Engineer: The target is bacterial large ribosomal subunit protein uL23: MAELKGVYEHIRAPLVTEKATKLNAQNKYAFWVEKRSNKIEIKKAIEAVYKVKVTSINIINMKGKSKRLRWGQEGRKSSWKKAFVTLKEGDQIKIT

The starting antibody Fv, numbered sequentially along each chain, is: VH: QVQLVQSGAEVKKPGASVKVSCKASGYTFTFYYINWVRQATGQGLEWMGWMLPYYGITGYAQKFQGRVTMTRNTSISTAYMELSSLRSEDTAVYYCARLYYDEDDPYFYYLDVWGQGTTVTVSS VL: QSVLTQPPSVSAAPGQKVTISCSGSSSNIGIDEVYWYQQLPGTAPKLLIYSNDERPSGIPDRFSGSKSGTSATLGITGLQTGDEADYYCGTPDFPRGARVVFGGGTKLTVL

Folding the sequences together gives this model.
Amino acid sequence: MAELKGVYEHIRAPLVTEKATKLNAQNKYAFWVEKRSNKIEIKKAIEAVYKVKVTSINIINMKGKSKRLRWGQEGRKSSWKKAFVTLKEGDQIKIT
Amino acid sequence: QVQLVQSGAEVKKPGASVKVSCKASGYTFTFYYINWVRQATGQGLEWMGWMLPYYGITGYAQKFQGRVTMTRNTSISTAYMELSSLRSEDTAVYYCARLYYDEDDPYFYYLDVWGQGTTVTVSS
Amino acid sequence: QSVLTQPPSVSAAPGQKVTISCSGSSSNIGIDEVYWYQQLPGTAPKLLIYSNDERPSGIPDRFSGSKSGTSATLGITGLQTGDEADYYCGTPDFPRGARVVFGGGTKLTVL
Repeated sequence: MAELKGVYEHIRAPLVTEKATKLNAQNKYAFWVEKRSNKIEIKKAIEAVYKVKVTSINIINMKGKSKRLRWGQEGRKSSWKKAFVTLKEGDQIKIT
Repeated sequence: QVQLVQSGAEVKKPGASVKVSCKASGYTFTFYYINWVRQATGQGLEWMGWMLPYYGITGYAQKFQGRVTMTRNTSISTAYMELSSLRSEDTAVYYCARLYYDEDDPYFYYLDVWGQGTTVTVSS
Repeated sequence: QSVLTQPPSVSAAPGQKVTISCSGSSSNIGIDEVYWYQQLPGTAPKLLIYSNDERPSGIPDRFSGSKSGTSATLGITGLQTGDEADYYCGTPDFPRGARVVFGGGTKLTVL
């Protein structure tokens, strides 16, 4: 699937934590997505990879954690984007 | 203590399949990706793919697409890697490794715990 | 087609300092974090440096990491014979899916 290359321009990885998995009961799934991607691009990518229908996307721009640099300077790790994706009822994330 | 313990060495003939197990302990198995990495004698590390136990989903390196299957049994915290149509070039040590990442800091993900390795020898 | 390039070997005397380079591109080291693994003879790799320059608990401060542009460097000071090992850099390498790519590895010999 050359398709994976084009799709992975927008989707970095599914995110799984105890809190995130509780959202699965509401057909909501968390993803780490590319910073420059918009909702339309993310929706198309998720639908292509997982063969699902996306009904809504909520994007949260996340600040990177604080980091101490050399020479005592305070810095910050890279910002990143989290997407909460709601699937059509009956759809779920599954292996393709 | 976070630990990954792999199954024992295997000797296989060309054309056969091998299935290596990786039992996890000391952490919540389902929340962390398991990666598989192999290393032929005198060679570098070669990434084969990942499996996320919670969903059972995978991502395979292109080279292994179609020959590798990564699965798990969550009730016993065990990951599996099966490689089919074995060739002599598949002779290697196969490692499982836990991919640590934090939902709030995913740029900082790395293979923090490795299994001891499973030697697979493919010979006639 | 190795994405990350390391020198095949380096050597130095006990007590000396050595550096190991890892060269990549704007699409990996340029935007993502670099990790270093130590593989002692006959053993599995062990995480040595994460997030470019952080040490896991139990790794002595004579091991250091840095990143600049599209390159990363592992530094080892006060070399000991027990540091003889293969050293690998690693980084995320495809658009996503928690993919990891390794450098070709560097054999450190302590003479």

Analyst: All structures and binding outcomes here are predictions, with no experiment behind them.

Engineer: What do heavy-chain Phe31Tyr and Tyr33Ile do in CDR-H1?

Analyst: Predicted affinity decreases. In the template, our best design so far, Phe31 rests against target Val16, Thr17 and Glu18, while Tyr33 hydrogen-bonds to the target's Pro14 backbone. Isoleucine's side chain cannot make that bond, which may matter, but this design has no reliable pose.

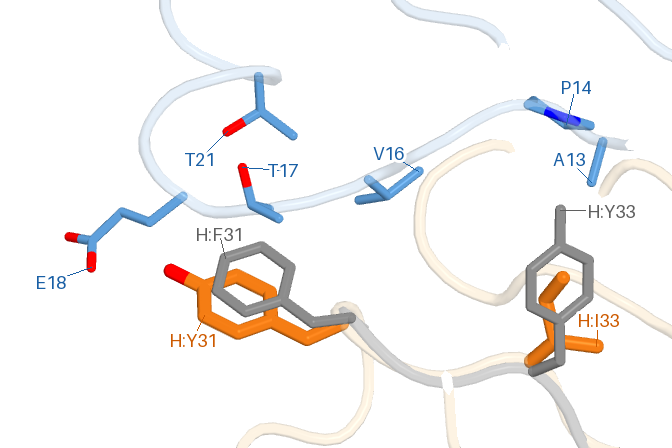
Heavy-chain Phe31Tyr and Tyr33Ile overlaid on the template's pose near target Pro14 and Val16, with old side chains gray, new ones orange and target residues blue. Here and below, any dashes link polar atoms that lie close in one sampled model; some don't hold up in repeat predictions, and the text doesn't count them.

Engineer: And heavy-chain Tyr33Trp with Tyr54Thr?

Analyst: The modelled interaction gets weaker, and the placement is uncertain. Tryptophan lacks Tyr33's hydroxyl, and threonine may be too short to reach target Val16 and Thr21 as CDR-H2's Tyr54 does.

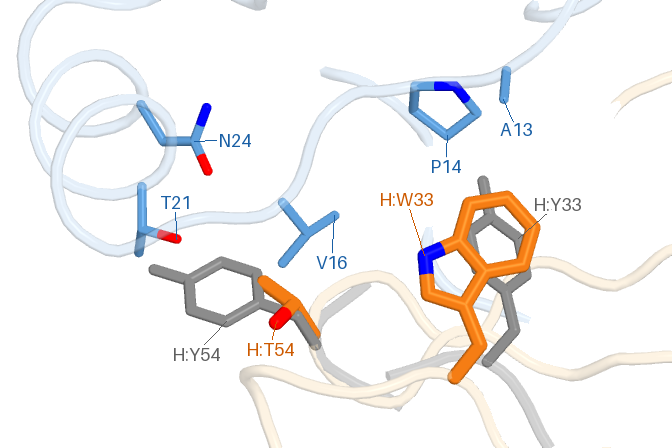
Heavy-chain Tyr33Trp and Tyr54Thr near target Pro14, Val16 and Thr21.

Engineer: What about heavy-chain Tyr54Leu with Phe108Pro?

Analyst: That is a poorer predicted binder, without a dependable structure. Leucine removes the ring lying against target Val16 and Thr21. Phe108 only grazes target Lys77, but proline could distort CDR-H3.

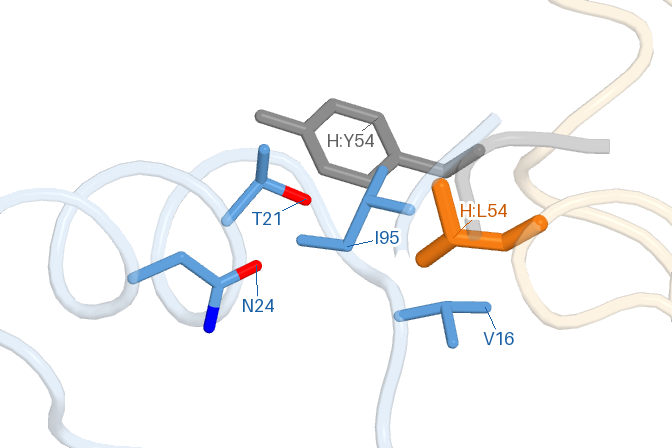
Heavy-chain Tyr54Leu near target Val16, Thr21 and Asn24.

Engineer: How does heavy-chain Tyr101Asp fare alone?

Analyst: Predicted affinity decreases. This CDR-H3 tyrosine lies against target Leu15 and hydrogen-bonds to the target's Val16 backbone. The new contacts are uncertain, but a short, charged side chain probably suits that hydrophobic spot poorly.

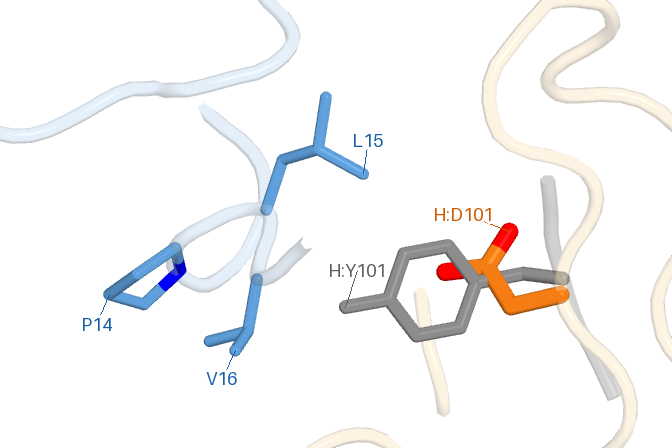
Heavy-chain Tyr101Asp near target Pro14, Leu15 and Val16.

Engineer: And heavy-chain Ile57Asp with Asp104Trp?

Analyst: The modelled interaction weakens, leaving no trustworthy pose. Ile57 in CDR-H2 meets target Ile93, Lys94 and Ile95, where burying a carboxylate could be costly. Asp104 in CDR-H3 only brushes target Lys65 and Trp80, though tryptophan's bulk could also interfere.

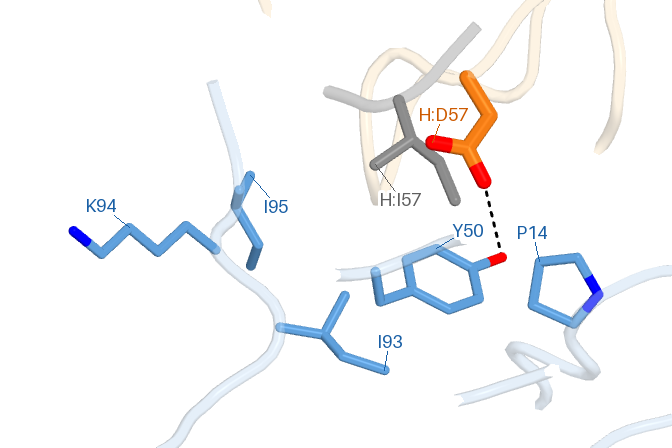
Heavy-chain Ile57Asp near target Ile93, Lys94 and Ile95.

Engineer: What does heavy-chain Phe31Met do?

Analyst: Predicted affinity is about unchanged, so the template stays. Methionine keeps contact with target Val16 but loses Thr17 and Glu18. Heavy-chain Leu52 gains target Pro14, while heavy-chain Ile57 loses target Lys94. Hydrophobic contact with Val16 may be enough here.

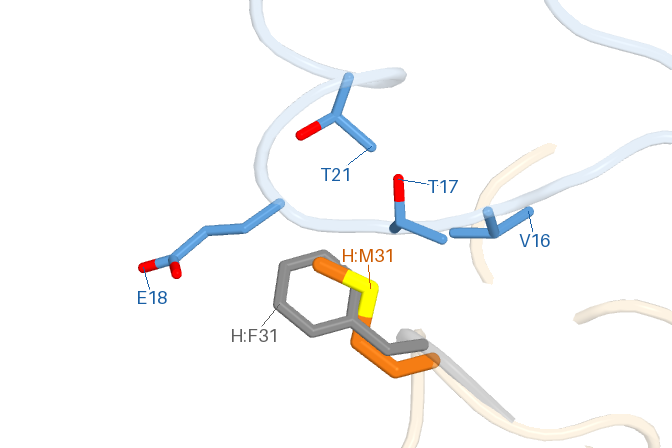
Heavy-chain Phe31Met near target Val16, Thr17 and Glu18.

Engineer: How about heavy-chain Tyr55Leu with Phe108Pro?

Analyst: It is a poorer predicted binder that cannot be placed reliably. Tyr55 in CDR-H2 touches target Val16, Asn24, Tyr29 and Ile93, hydrogen-bonding to Asn24. Leucine gives up the ring and hydroxyl, but the proline could equally be responsible.

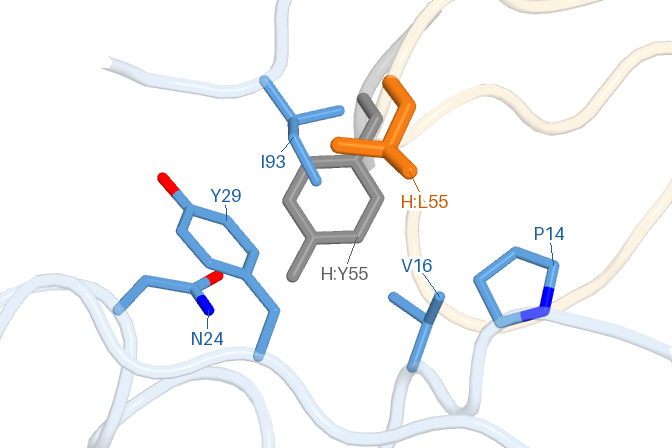
Heavy-chain Tyr55Leu near target Val16, Asn24, Tyr29 and Ile93.

Engineer: And heavy-chain Phe108Ala?

Analyst: Predicted affinity increases, and this becomes the template. Both side chains merely graze target Lys77, so the contacts do not explain the gain.

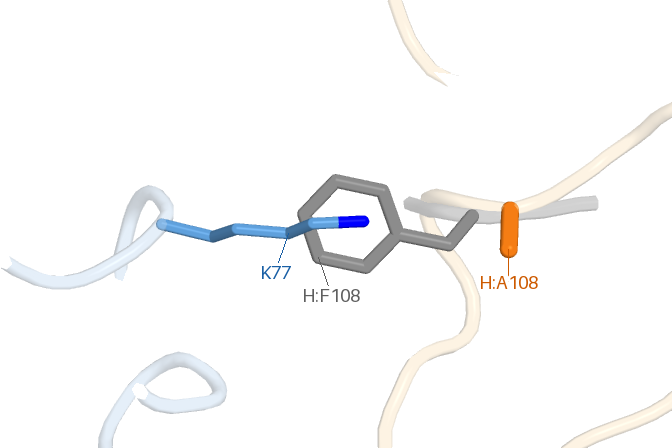
Heavy-chain Phe108Ala near target Lys77.

Engineer: What about light-chain Pro95Ser and Gly97Leu in CDR-L3?

Analyst: The modelled interaction gets stronger, and both swaps carry forward. Leucine settles against target Tyr8, a helix residue that glycine hardly reaches. Proline skims target Lys5, Tyr8 and Glu9, and serine only Tyr8. Either the added packing or a freer backbone at 95 could help.

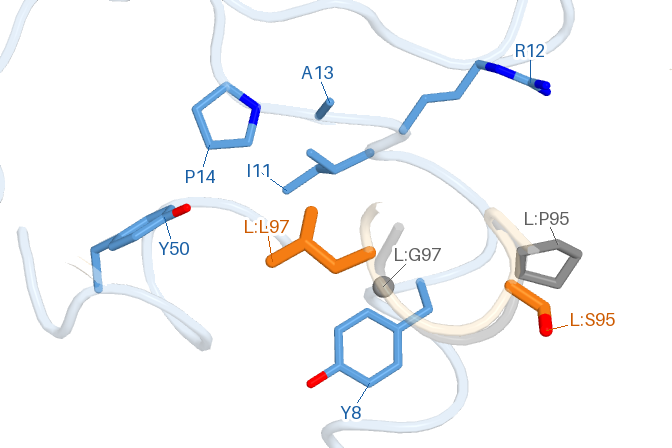
Light-chain Pro95Ser and Gly97Leu near target Tyr8 and Arg12.

Engineer: How do heavy-chain Leu52Ala and light-chain Arg96Tyr fare?

Analyst: Predicted affinity decreases sharply, with no credible pose. Leu52 in CDR-H2 covers target Val16, whereas Arg96 scarcely meets target Tyr8. Alanine may leave a hydrophobic gap, although neither swap is isolated.

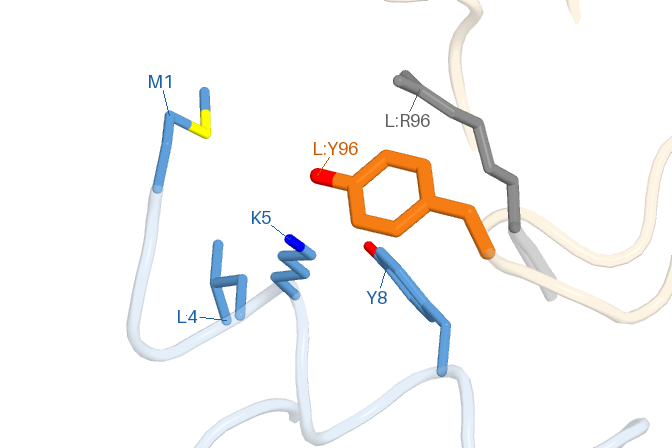
Light-chain Arg96Tyr overlaid on the template's pose near target Lys5 and Tyr8.

Engineer: And heavy-chain Tyr55Leu with light-chain Leu97Gly?

Analyst: This is a better predicted binder and the new template. Leu55 gives up the bond to target Asn24, sits against target Tyr29 and Lys94, and forms a backbone-to-backbone hydrogen bond with target Ile95. Heavy-chain Tyr54 and framework Arg72 gain bonds to the backbones of target Ala20 and Ile95, respectively. These gains may outweigh the packing on target Tyr8 lost with the return to glycine. Tyr55Leu's earlier setback may therefore reflect the accompanying proline or the different template.

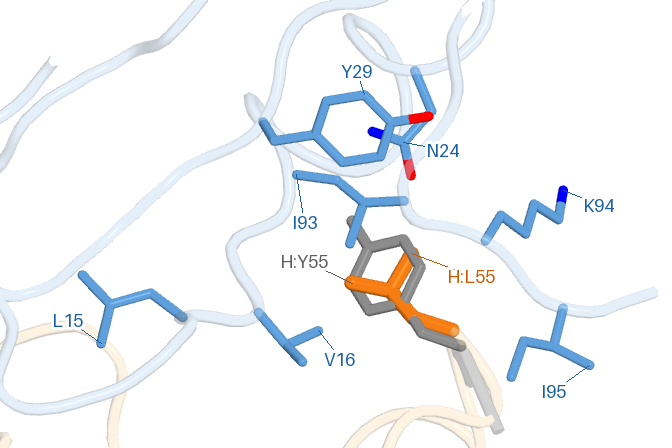
Heavy-chain Tyr55Leu near target Tyr29, Lys94 and Ile95.

Engineer: What do heavy-chain Tyr54Glu and light-chain Glu33Trp do?

Analyst: The modelled interaction gets much weaker, and the pose shifts. Glu54 still touches target Thr21 but loses tyrosine's hydrogen bonds to target Ala20 and Asn24. In CDR-L1, Trp33 trades a salt bridge with target Lys77 for packing against target Trp32. Heavy-chain Tyr33 also loses its bond to target Pro14. The new contacts apparently cannot replace these polar ones.

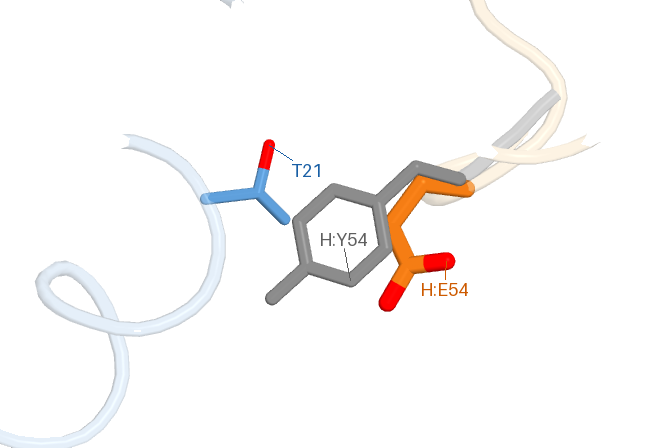
Heavy-chain Tyr54Glu near target Thr21, with the template overlaid on the new pose.

Engineer: How about heavy-chain Ile57Leu with light-chain Gly97Tyr?

Analyst: Predicted affinity decreases greatly. Leu57 keeps target Ile93 but exchanges target Pro14 for Tyr50, while Tyr97 leans on target Tyr8. The bonds from heavy-chain Tyr54 and Arg72 to the target backbone disappear, suggesting that CDR-H2 sits less well.

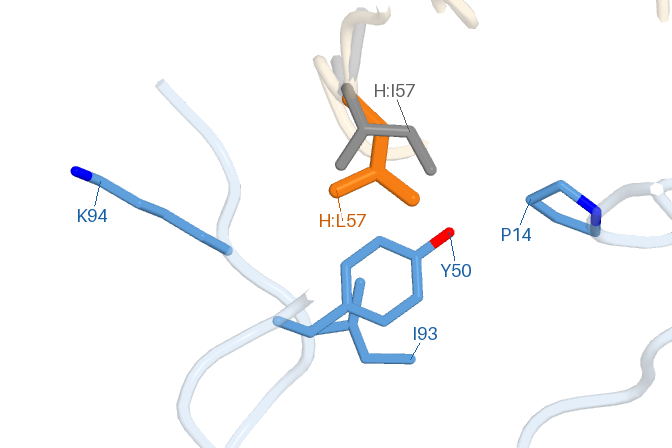
Heavy-chain Ile57Leu near target Pro14, Tyr50 and Ile93.

Engineer: And heavy-chain Ile57Leu with light-chain Phe94Thr?

Analyst: It is a far poorer predicted binder. Leu57 meets target Tyr50 instead of Pro14 and Ile93. Thr94 retains phenylalanine's partners, target Arg12 and Trp32, and adds a hydrogen bond to Arg12, but heavy-chain Tyr54 and Leu55 lose their bonds to the target backbone. Both Leu57 designs suggest that isoleucine's branching matters, though neither isolates it.

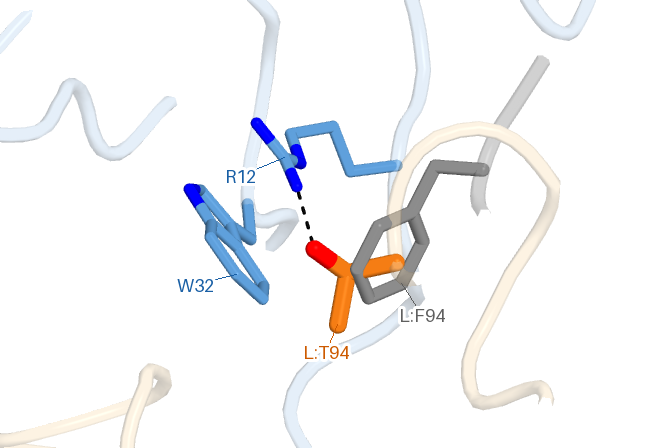
Light-chain Phe94Thr near target Arg12 and Trp32.

Engineer: What about heavy-chain Leu52Ile with light-chain Ser95Asp?

Analyst: The modelled interaction becomes far weaker. Ile52 keeps target Val16 and adds Pro14, but heavy-chain Ile57 loses that proline, and heavy-chain Tyr54 loses its bond to target Ala20. Asp95, like serine, only skims target Tyr8. Altered branching may displace neighbours in CDR-H2, though the added charge could contribute.

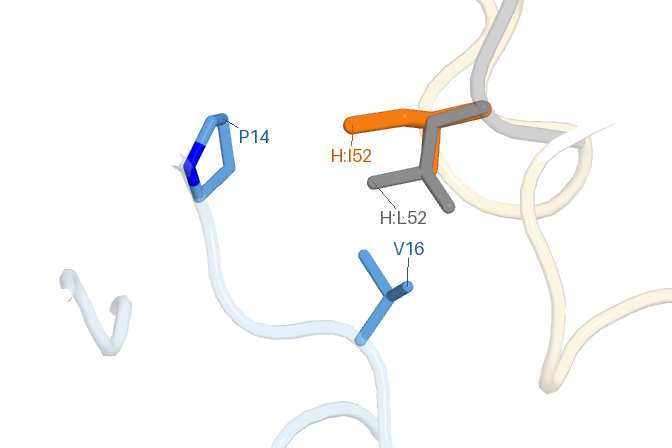
Heavy-chain Leu52Ile near target Pro14 and Val16.

Engineer: How do heavy-chain Pro106Tyr and light-chain Arg96Gln fare?

Analyst: Predicted affinity decreases steeply. Pro106 in CDR-H3 nestles against target Trp32 and Trp80. Tyrosine keeps Trp80 but leaves Trp32 for target Leu15, Thr17 and a bond to the Val16 backbone. Heavy-chain Tyr54 and Leu55 lose their bonds to the target backbone. Light-chain position 96 hardly touches target Tyr8 either way, so tyrosine's bulk seems the likelier cause.

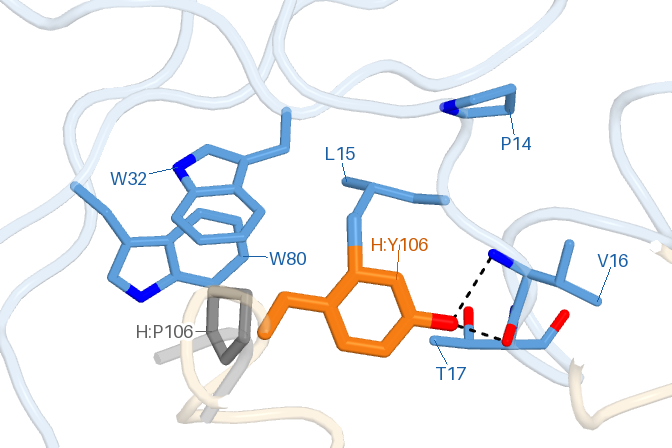
Heavy-chain Pro106Tyr near target Val16, Trp32 and Trp80.

Engineer: Which design is best overall?

Analyst: The one carrying heavy-chain Tyr55Leu and Phe108Ala with light-chain Pro95Ser, a far better predicted binder than the start: VH: QVQLVQSGAEVKKPGASVKVSCKASGYTFTFYYINWVRQATGQGLEWMGWMLPYLGITGYAQKFQGRVTMTRNTSISTAYMELSSLRSEDTAVYYCARLYYDEDDPYAYYLDVWGQGTTVTVSS VL: QSVLTQPPSVSAAPGQKVTISCSGSSSNIGIDEVYWYQQLPGTAPKLLIYSNDERPSGIPDRFSGSKSGTSATLGITGLQTGDEADYYCGTPDFSRGARVVFGGGTKLTVL

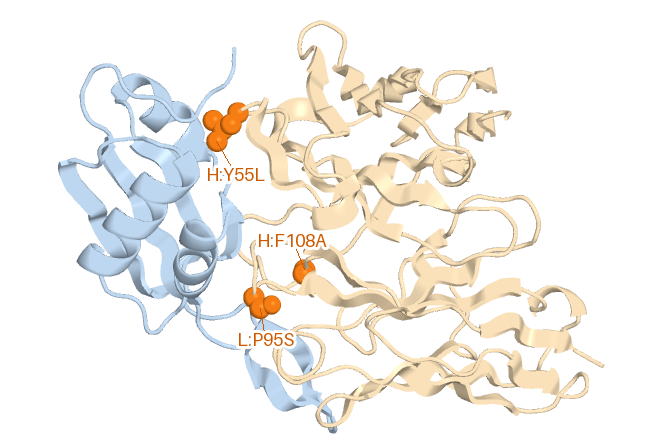
The final complex, with the target pale blue, the binder pale orange and side chains differing from the start as orange spheres.

Engineer: What does this target want from a binder?

Analyst: The predictions favor closely fitted hydrophobic side chains around target Pro14, Val16, Tyr29 and Ile93: heavy-chain Leu52, Leu55 and Ile57, with phenylalanine or methionine at 31. They also favor hydrogen bonds to the target backbone from heavy-chain Tyr33, Tyr54, Arg72, Tyr101 and the Leu55 backbone.

In the best model, heavy-chain Pro106 and Tyr107 set their rings against target Trp32 and Trp80, with light-chain Phe94 also on Trp32. Acidic residues meet basic ones: heavy-chain Asp102 pairs with target Lys65, heavy-chain Asp105 and light-chain Glu33 with target Lys77, and light-chain Asp32 with target Arg12.

On the heavy chain, the predictions prefer alanine at 108 and disfavor acids at 54, 57 and 101, altered branching at 52 and 57, bulk at 106 and proline at 108, although most of those warnings come from paired swaps. Added contacts tend not to help when CDR-H2 loses its hydrogen bonds to the target backbone.